# A minibinder against a Sordariomycetes family 71 glycosyl hydrolase

The target, possibly one domain of the enzyme: MRLNLLLAAFAGTCHVQAASVFAHFMVGNTAEYTDELWRSDIQLAKEAHIDAFVLNMAHGDAVNEPSLERAFSSAKAEGFKLLFSFDYAGRGPWPKDIVIGYLKKFGSTAEYFKHGDGKPLVSTFEGPGNAKDWIDIKKEVSCFFIPDWSSKGAETALALGDGVADGLFNWAAWPWGP

The starting binder, 77 residues long: MSENSMTVSFILKSKDGEYVSVNIELPISTKSFLKDKELREEAEKEAYERLEEIRKKYGLPDDEWEVKAIFVPFDLR

Structure prediction before any mutation:
């Protein structure tokens, strides 16, 4: 009876699961970030009710590894979440084995943001030419994959994502472009 | 224009589990957007309107869609 009443009250009080708020964050800009600056940015994000940083990373950027170590350490210290957006445009395509390695290493941490099904949430910036890599990536590491292939237009992005993407990010509805 | 502009991406989910994003450009800072409940609600309403257009154009489900996430640029400094 109380469980049923709780479920009814839950629905009857219009308990809406609030949308997650993510902030796009450029890892390539953090070459001179200290632990203090990482923690300061996280504190600002928490004050603004941001739930996670979406860490955009270009392949081969020497900033990535040291900055990720500091970011995850700071997120742990501050009680904050991080997730990846692999940038396939800035410095070219990410090799799939490196993507797998990053997701295995960081995606299993408590600081990595999980989709509601418990899978690490991951996106890309562009990379539709590597869509098929994600068949292999998802076999090797559990993840919820929402790419940003909006440069391809909606119909092409939907066709490319079929069987590999769990959703699409930033398509056709860009406010200033076709 | 505004020197402070931002693009907010609304991530919408259908009951069938499909995800679609809609971008709304606003002539304000991220900080101002996040603090302004009425502006967030207006932008969300516009996102639903644009989703309806996309839904009809591409044959996505005529079904209940809800915002599950938003993406903002980090420019709070």
């Amino acid at each position: 009876m109380r469980l049923n009443l709780l479920l009814a009250a839950f629905a009857g009080t219009c308990h809406v699961q609030a949308a997650s708020v993510f902030a796009h964050f450029m890892v390539g800009n953090t070459a001179e970030y200290t632990d203090e600056l990482w923690r300061s940015d996280i504190q600002l994000a928490k004050e603004a009710h941001i739930d996670a940083f979406v860490l955009n990373m270009a392949h081969g950027d020497a900033v990535n590894e040291p900055s990720l170590e500091r970011a995850f350490s700071s997120a742990k210290a501050e009680g904050f979440k991080l997730l990846f957006s692999f940038d396939y445009a800035g410095r070219g395509p990410w090799p799939k084995d490196i993507v797998i390695g990053y997701l295995k290493k960081f995606g299993s941490t408590a600081e990595y943001f999980k989709h509601g099904d418990g899978k690490p949430l991951v996106s890309t910036f562009e990379g539709p030419g590597n869509a098929k890599d994600w068949i292999d990536i998802k076999k090797e590491v559990s993840c919820f994959f929402i790419p940003d292939w909006s440069s391809k237009g909606a119909e092409t992005a939907l066709a490319l994502g079929d069987g590999v993407a769990d959703g699409l990010f930033n398509w056709a509805a860009w406010p200033w472009g076709p | 224009m505004s020197e402070n502009s931002m693009t907010v991406s609304f991530i919408l989910k259908s009951k069938d589990g499909e995800y679609v994003s809609v971008n709304i450009e606003l002539p304000i800072s991220t900080k101002s957007f996040l603090k302004d409940k009425e502006l967030r609600e207006e932008a969300e309403k516009e996102a639903y309107e644009r989703l309806e257009e996309i839904r009809k154009k591409y044959g996505l489900p005529d079904d209940e869609w809800e915002v599950k996430a938003i993406f903002v640029p980090f420019d709070l400094r």

The site centers on the target strand from Ser20 to Phe25, which pairs with the binder's third strand through backbone hydrogen bonds. Just beyond, binder Phe74 sits in a pocket lined by target Ala23, Phe25, Asp41, Ala45 and Phe53. The binder's second strand lies near target Phe169.

All structures and binding effects here come from computation, and none is measured. Each candidate is compared with the parent sequence, the best design up to that point. Residues are the binder's unless labeled as the target's.

## The sheet and the second helix

Candidate 1 has threonine in place of Ile11, phenylalanine in place of Tyr58 and tryptophan in place of Phe71. It should bind more avidly than the starting design, and becomes the parent sequence. Trp71 keeps the old contacts with target Phe22, Val54 and Phe169, and its larger ring may cover this hydrophobic patch better. Thr11 still meets target Phe169, while residue 58 moves from target Ala154 and Glu155 to Trp174. The whole binder shifts, and no single swap can take the credit.

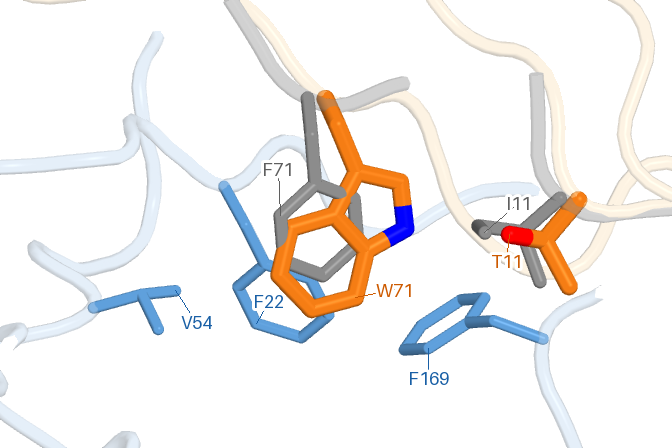
Tryptophan at 71 and threonine at 11 beside target Phe22, Val54 and Phe169, with old side chains gray, new ones orange and target residues blue. Dashes in these pictures mark polar contacts in a single prediction; the text counts only contacts that most of the models share.

Candidate 2 puts arginine in place of Tyr48. The predicted effect on binding is favorable, and the swap is carried forward. Neither side chain holds a target contact, so the effect is presumably indirect. The binder shifts again: Tyr19 gains a hydrogen bond to target His115 and rests against target Phe144, while Thr11 leaves target Phe169 and Ser21 and Arg40 lose hydrogen bonds.

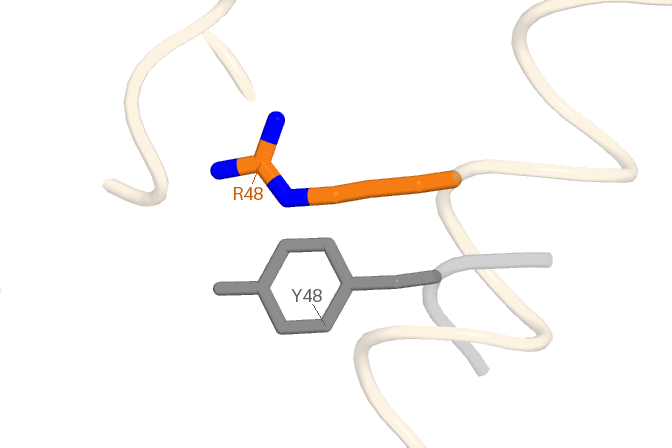
Arginine in place of Tyr48, with the old binder overlaid on the new pose and no target residue near enough to draw.

Candidate 3 has glycine in place of Glu66, proline in place of Lys68 and alanine in place of Ile70. Our model estimates that these greatly diminish binding. No reliable complex is predicted. In the parent sequence, the backbone of 68 bonds to target Ser20, and that of 70 to target Ser20 and Phe22. Proline lacks an amide hydrogen, and all three replacements favor strands less, so the pairing may unravel.

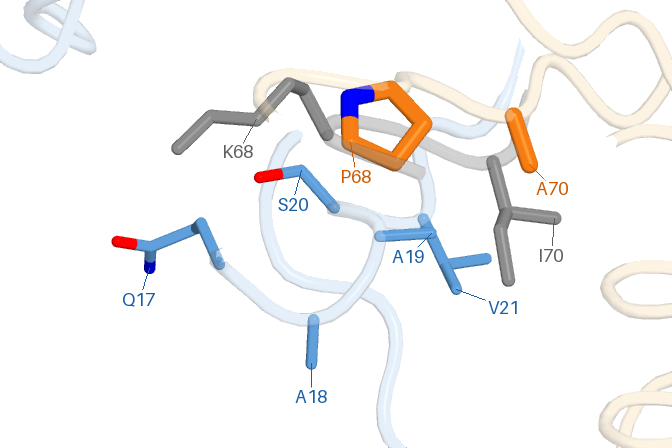
Alanine at 70 and proline at 68 beside target Gln17 through Val21.

## Along the second helix

Candidate 4, with lysine in place of Arg50, should bind about as avidly as the parent sequence, which stays unchanged. Arginine only grazes target Trp174, and lysine keeps the charge without a lasting contact, so little seems to be at stake.

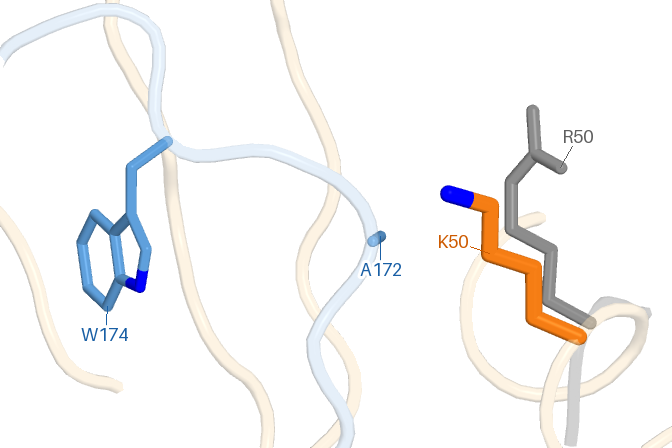
Lysine in place of Arg50 near target Ala172 and Trp174.

For candidate 5, arginine in place of Lys57, the predicted effect is neutral, and the swap is left behind. Lysine brushes target Glu155, while arginine finds no stable partner. A nearby opposite charge does not guarantee a salt bridge.

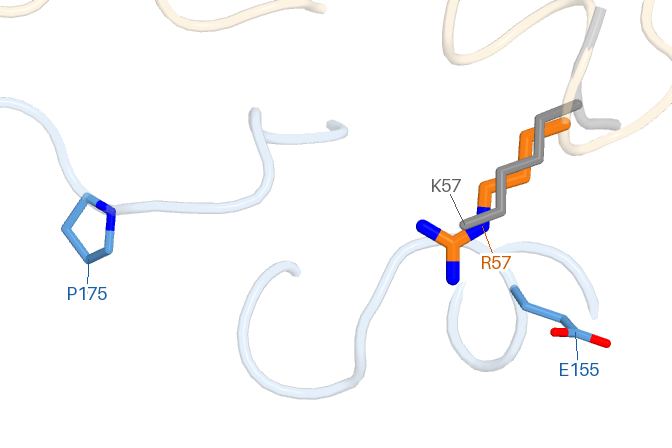
Arginine in place of Lys57 near target Glu155 and Pro175.

Candidate 6 has phenylalanine in place of Arg40, arginine in place of Ile54 and serine in place of Val72. Our model estimates a large loss of binding and cannot place the binder with confidence. The original Arg40 skims target Val21, Ile54 rests on target Ala173, and Val72 pairs with target Phe22 and His24 while touching Ala23. Making two hydrophobic contact residues polar is a plausible cause.

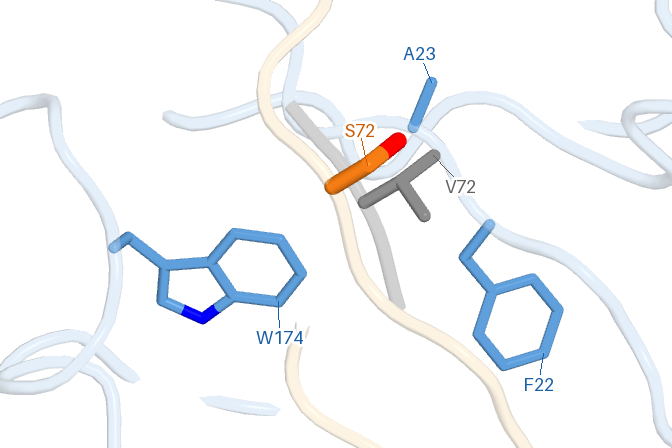
Serine in place of Val72, with target Phe22, Ala23 and Trp174.

## The first helix and the chain ends

Candidate 7 has glutamine in place of Leu34, proline in place of Lys57 and isoleucine in place of Leu76. It should bind less avidly than the parent sequence. Gln34 trades target Ile50 for Val21 and Ala48 and bonds to the backbone of target Ala48 and His49, while Ile76 settles on target Leu44. These gains do not explain the decline; proline may distort the second helix.

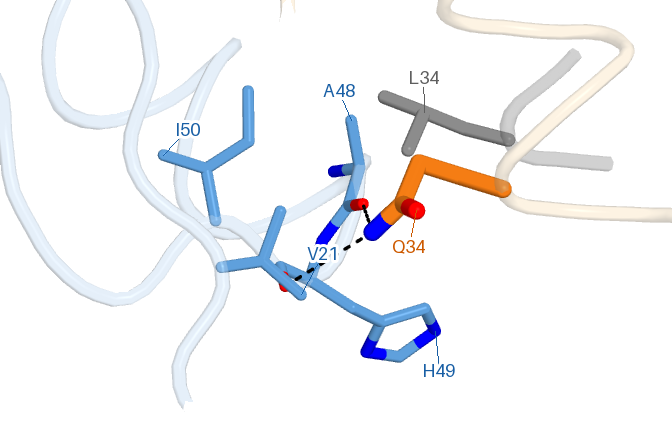
Glutamine in place of Leu34 among target Val21, Ala48, His49 and Ile50.

For candidate 8, glutamine in place of Met1, the computed call is neutral, and the parent sequence stands. Neither residue holds the target. Elsewhere, Ile54 reaches target Trp171 and Arg77 bonds to target Tyr33, without evident benefit.

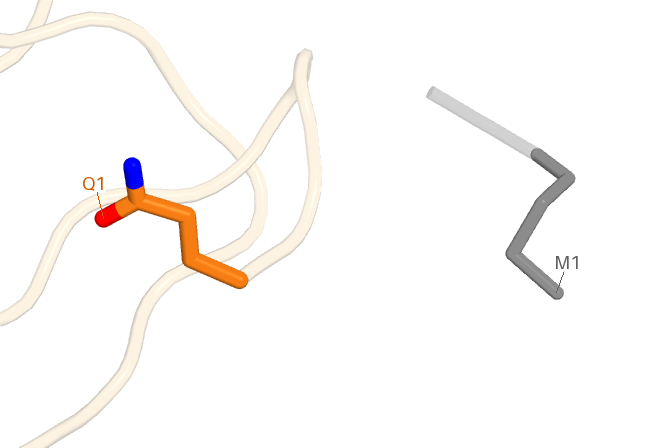
Glutamine in place of Met1, with the old binder overlaid on the new pose and no target residue within drawing range.

Candidate 9 has methionine in place of Ser9, alanine in place of Val20 and glutamate in place of Arg77. Our model estimates diminished binding. Residue 9 moves from target Phe169 to Asn170, Ala20 meets target Trp171, and Tyr19 no longer leans on target His115. Glu77 loses the salt bridge to target Asp41 and may be repelled by that like charge.

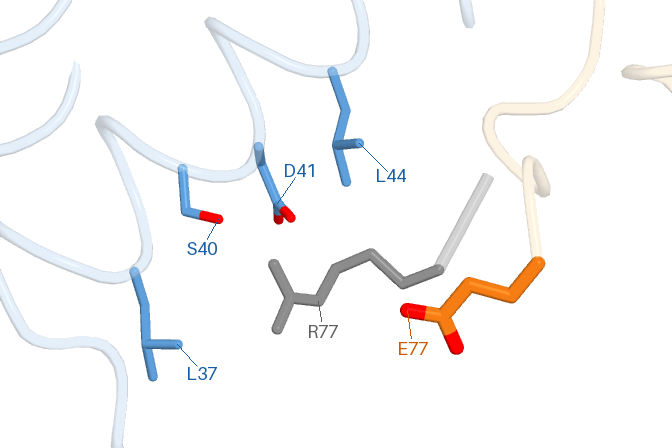
Glutamate in place of Arg77, with target Leu37, Ser40, Asp41 and Leu44.

## The pocket around Phe74

Candidate 10 has threonine in place of Tyr19, methionine in place of Ala69 and valine in place of Phe74. It should bind far less avidly than the parent sequence. The binder shifts, and Thr19 gives up target His115 and Phe144 for Asp166 and Gly167. Val74 keeps its backbone bond but no longer reaches target Asp41 or Ala45. Met69 adds target Leu121 and Ile146, apparently too little to offset two lost rings.

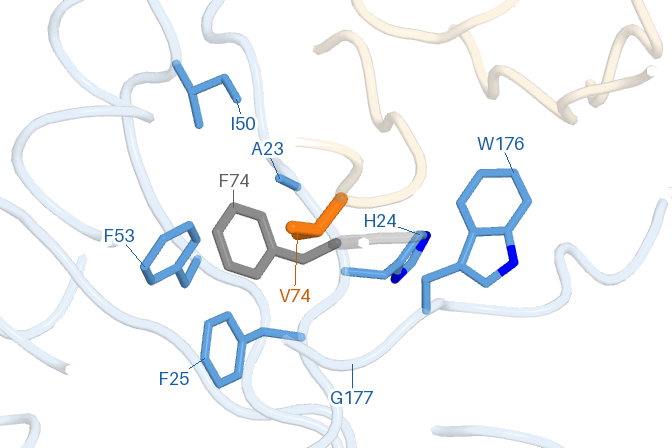
Valine in place of Phe74 among target Ala23, His24, Phe25, Ile50 and Phe53.

Candidate 11 has isoleucine in place of Val22, glutamine in place of Glu66 and methionine in place of Phe74. The predicted effect is unfavorable. Positions 22 and 66 make little or no contact before or after. Met74 retains most of the pocket but loses target Ala45, which Leu76 picks up. A flexible chain probably fills this space less well than a flat ring.

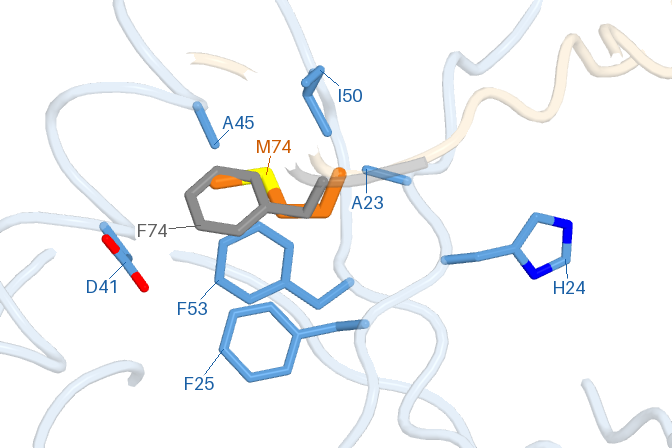
Methionine in place of Phe74, with target Ala23, Phe25, Asp41, Ala45 and Phe53.

Candidate 12 has histidine in place of Asn23, leucine in place of Ile70 and alanine in place of Phe74. Our model estimates sharply diminished binding, with no dependable arrangement of the complex. Asn23 only grazes target Phe169, so the other swaps are likelier causes: alanine would leave the pocket mostly empty, and leucine suits a paired strand less than β-branched isoleucine.

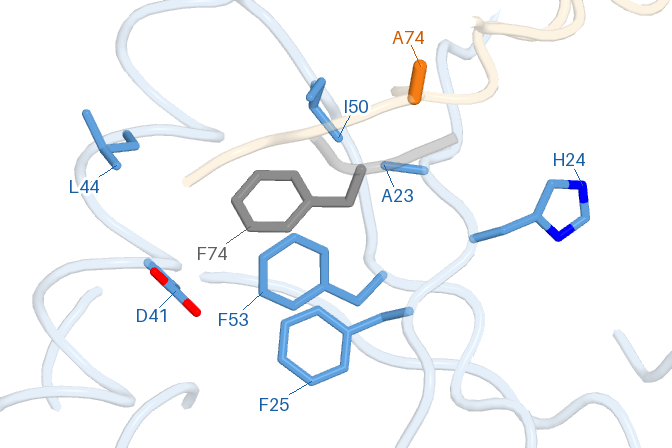
Alanine in place of Phe74, overlaid on the parent's pose, with target Ala23, Phe25, Asp41 and Phe53.

## The second strand

Candidate 13, with asparagine in place of Glu25, should bind about as avidly as the parent sequence and is not kept. Glutamate has no lasting contact, whereas Asn25 forms backbone bonds with target Trp174 and Trp176. The contacts do not explain why this brings no predicted gain.

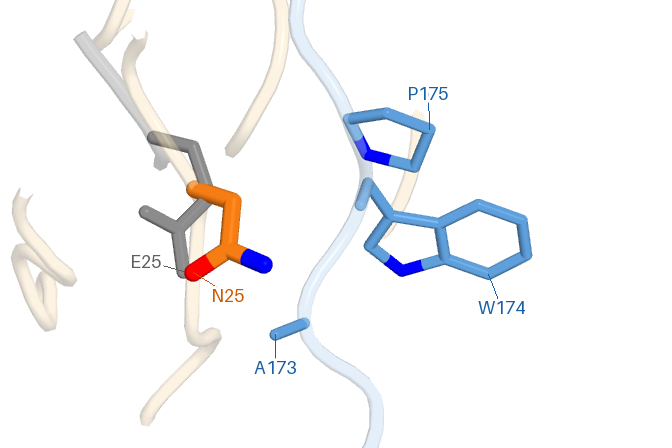
Asparagine in place of Glu25 beside target Ala173, Trp174 and Pro175.

Candidate 14 has methionine in place of Val20, tyrosine in place of Ser21 and tryptophan in place of Arg77. The computed call is unfavorable. Met20 reaches target Asn170, and Trp77 exchanges its salt bridge for target Leu44, Ala48 and Ile50. Tyr21 keeps target Phe169 and adds Ile146, but loses serine's backbone bond to target Leu168. Bulk at 21 may disturb the fit between the backbones.

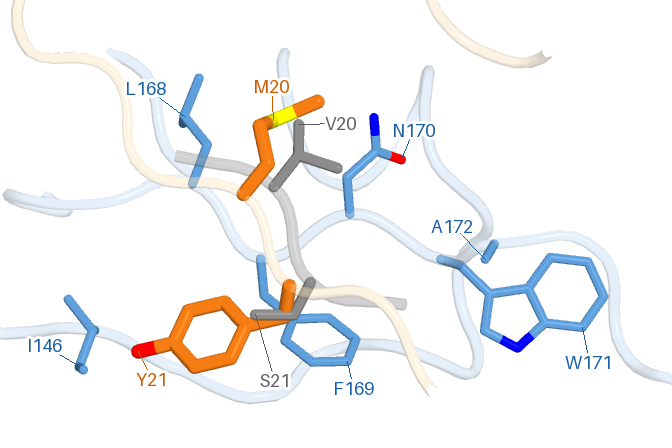
Tyrosine at 21 and methionine at 20, with target Ile146 and Leu168 through Ala172.

Candidate 15 has isoleucine in place of Ser21, leucine in place of Arg40 and phenylalanine in place of Lys57. Our model estimates much weaker binding. The binder shifts, and the backbone bond at 21 moves from target Leu168 to Asn170, again suggesting that a small residue fits better. Leu40 and Phe57 lose their predecessors' slight contacts and may leave hydrophobic surface exposed.

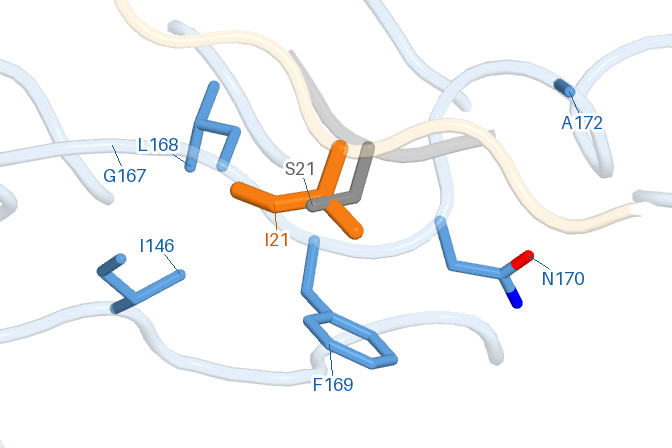
Isoleucine in place of Ser21, with target Ile146, Leu168, Phe169 and Asn170.

## The third strand and its surroundings

Candidate 16 has valine in place of Ile54, aspartate in place of Lys68 and glutamine in place of Ala69. It should bind about as avidly as the parent sequence, which is retained. Val54 moves from target Ala173 to Trp171, and Gln69 still touches target Phe22. Asp68 keeps the bond to target Ser20 despite the reversed charge, suggesting that the backbone matters most here.

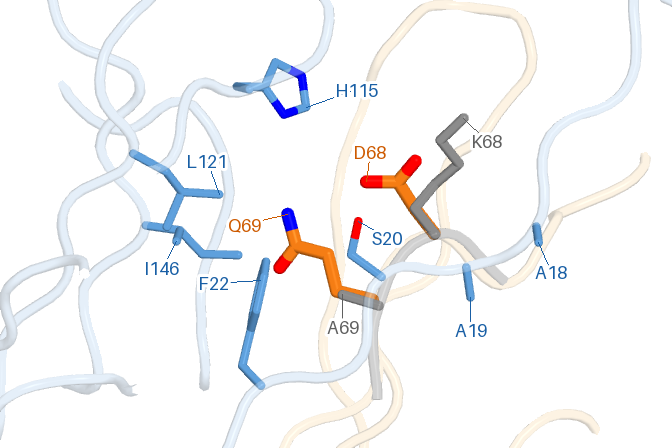
Glutamine at 69 and aspartate at 68, with target Ser20, Phe22, His115, Leu121 and Ile146.

Candidate 17 has isoleucine in place of Val67, tryptophan in place of Phe74 and leucine in place of Arg77. The predicted effect is neutral, and none is adopted. Residue 67 still skims target Ala19. Trp74 keeps every pocket contact and adds target Leu44 and Ile50, while Leu77 loses the salt bridge. Either both changes matter little or they cancel.

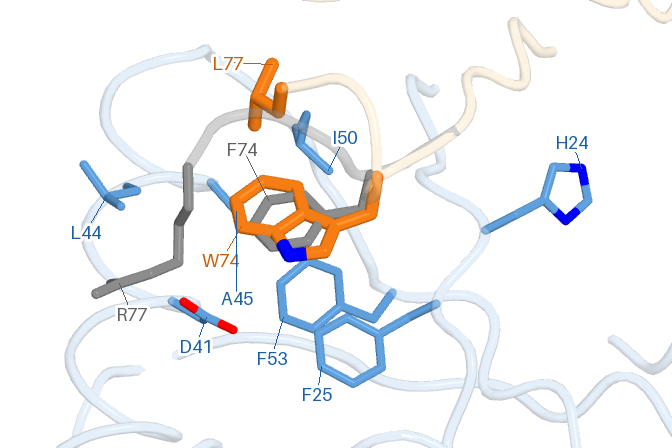
Tryptophan at 74 and leucine at 77, with target Phe25, Asp41, Leu44, Ala45, Ile50 and Phe53.

Candidate 18 has alanine in place of Val8, lysine in place of Arg50 and aspartate in place of Lys68. Our model estimates that these boost binding, and all are kept. Lys50 now lies against target Ala173, Asp68 preserves its backbone bond, and Ala69 gains target Ser20. Position 8 makes no lasting contact either way. Both Lys50 and Asp68 appear earlier in neutral candidates, so the gain may come from Ala8 or from the combination; the contacts do not settle it.

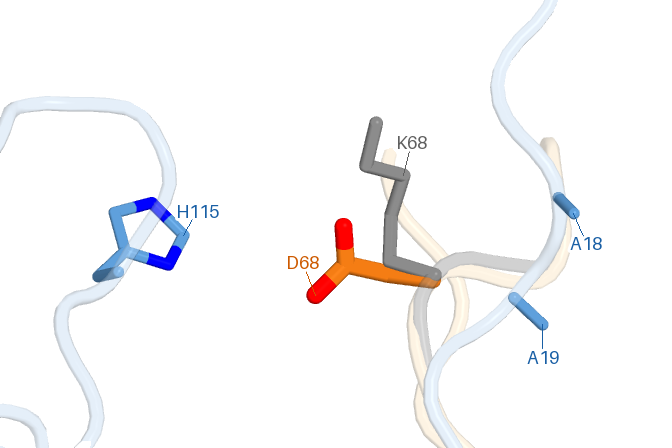
Aspartate in place of Lys68 near target Ala18, Ala19 and His115.

## What the target wants

Candidate 18 is the best design, predicted to bind far better than the start, with a confidently modelled interface. It carries Ala8, Thr11, Arg48, Lys50, Phe58, Asp68 and Trp71.

Its sequence: MSENSMTASFTLKSKDGEYVSVNIELPISTKSFLKDKELREEAEKEAREKLEEIRKKFGLPDDEWEVDAIWVPFDLR

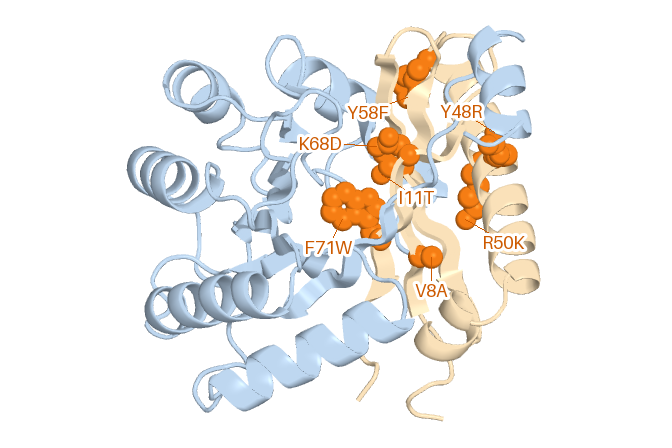
The final complex, with the target pale blue, the binder pale orange and side chains that differ from the start as orange spheres.

The predictions favor an intact strand at binder positions 68 to 72, paired with target Ser20, Phe22 and His24. They favor β-branched residues at 70 and 72, tryptophan at 71 over target Phe22 and Val54, and a large aromatic ring in the pocket at 74. On the second strand, they favor tyrosine at 19 against target His115 and Phe144, and a small serine at 21, bonded to the backbone of target Leu168 and Asn170. Hydrophobic residues at 34, 54 and 58 cover the flanks. Arg48 helps without touching the target, and Arg77 pairs with target Asp41, although one candidate loses that bridge at no net predicted cost.

The predictions argue against proline in the paired strand or second helix, a small or flexible residue at 74, bulk at 21, a hydrophobic residue at 40 and a negative charge at 77. These warnings come from swaps made in groups, so each remains an inference.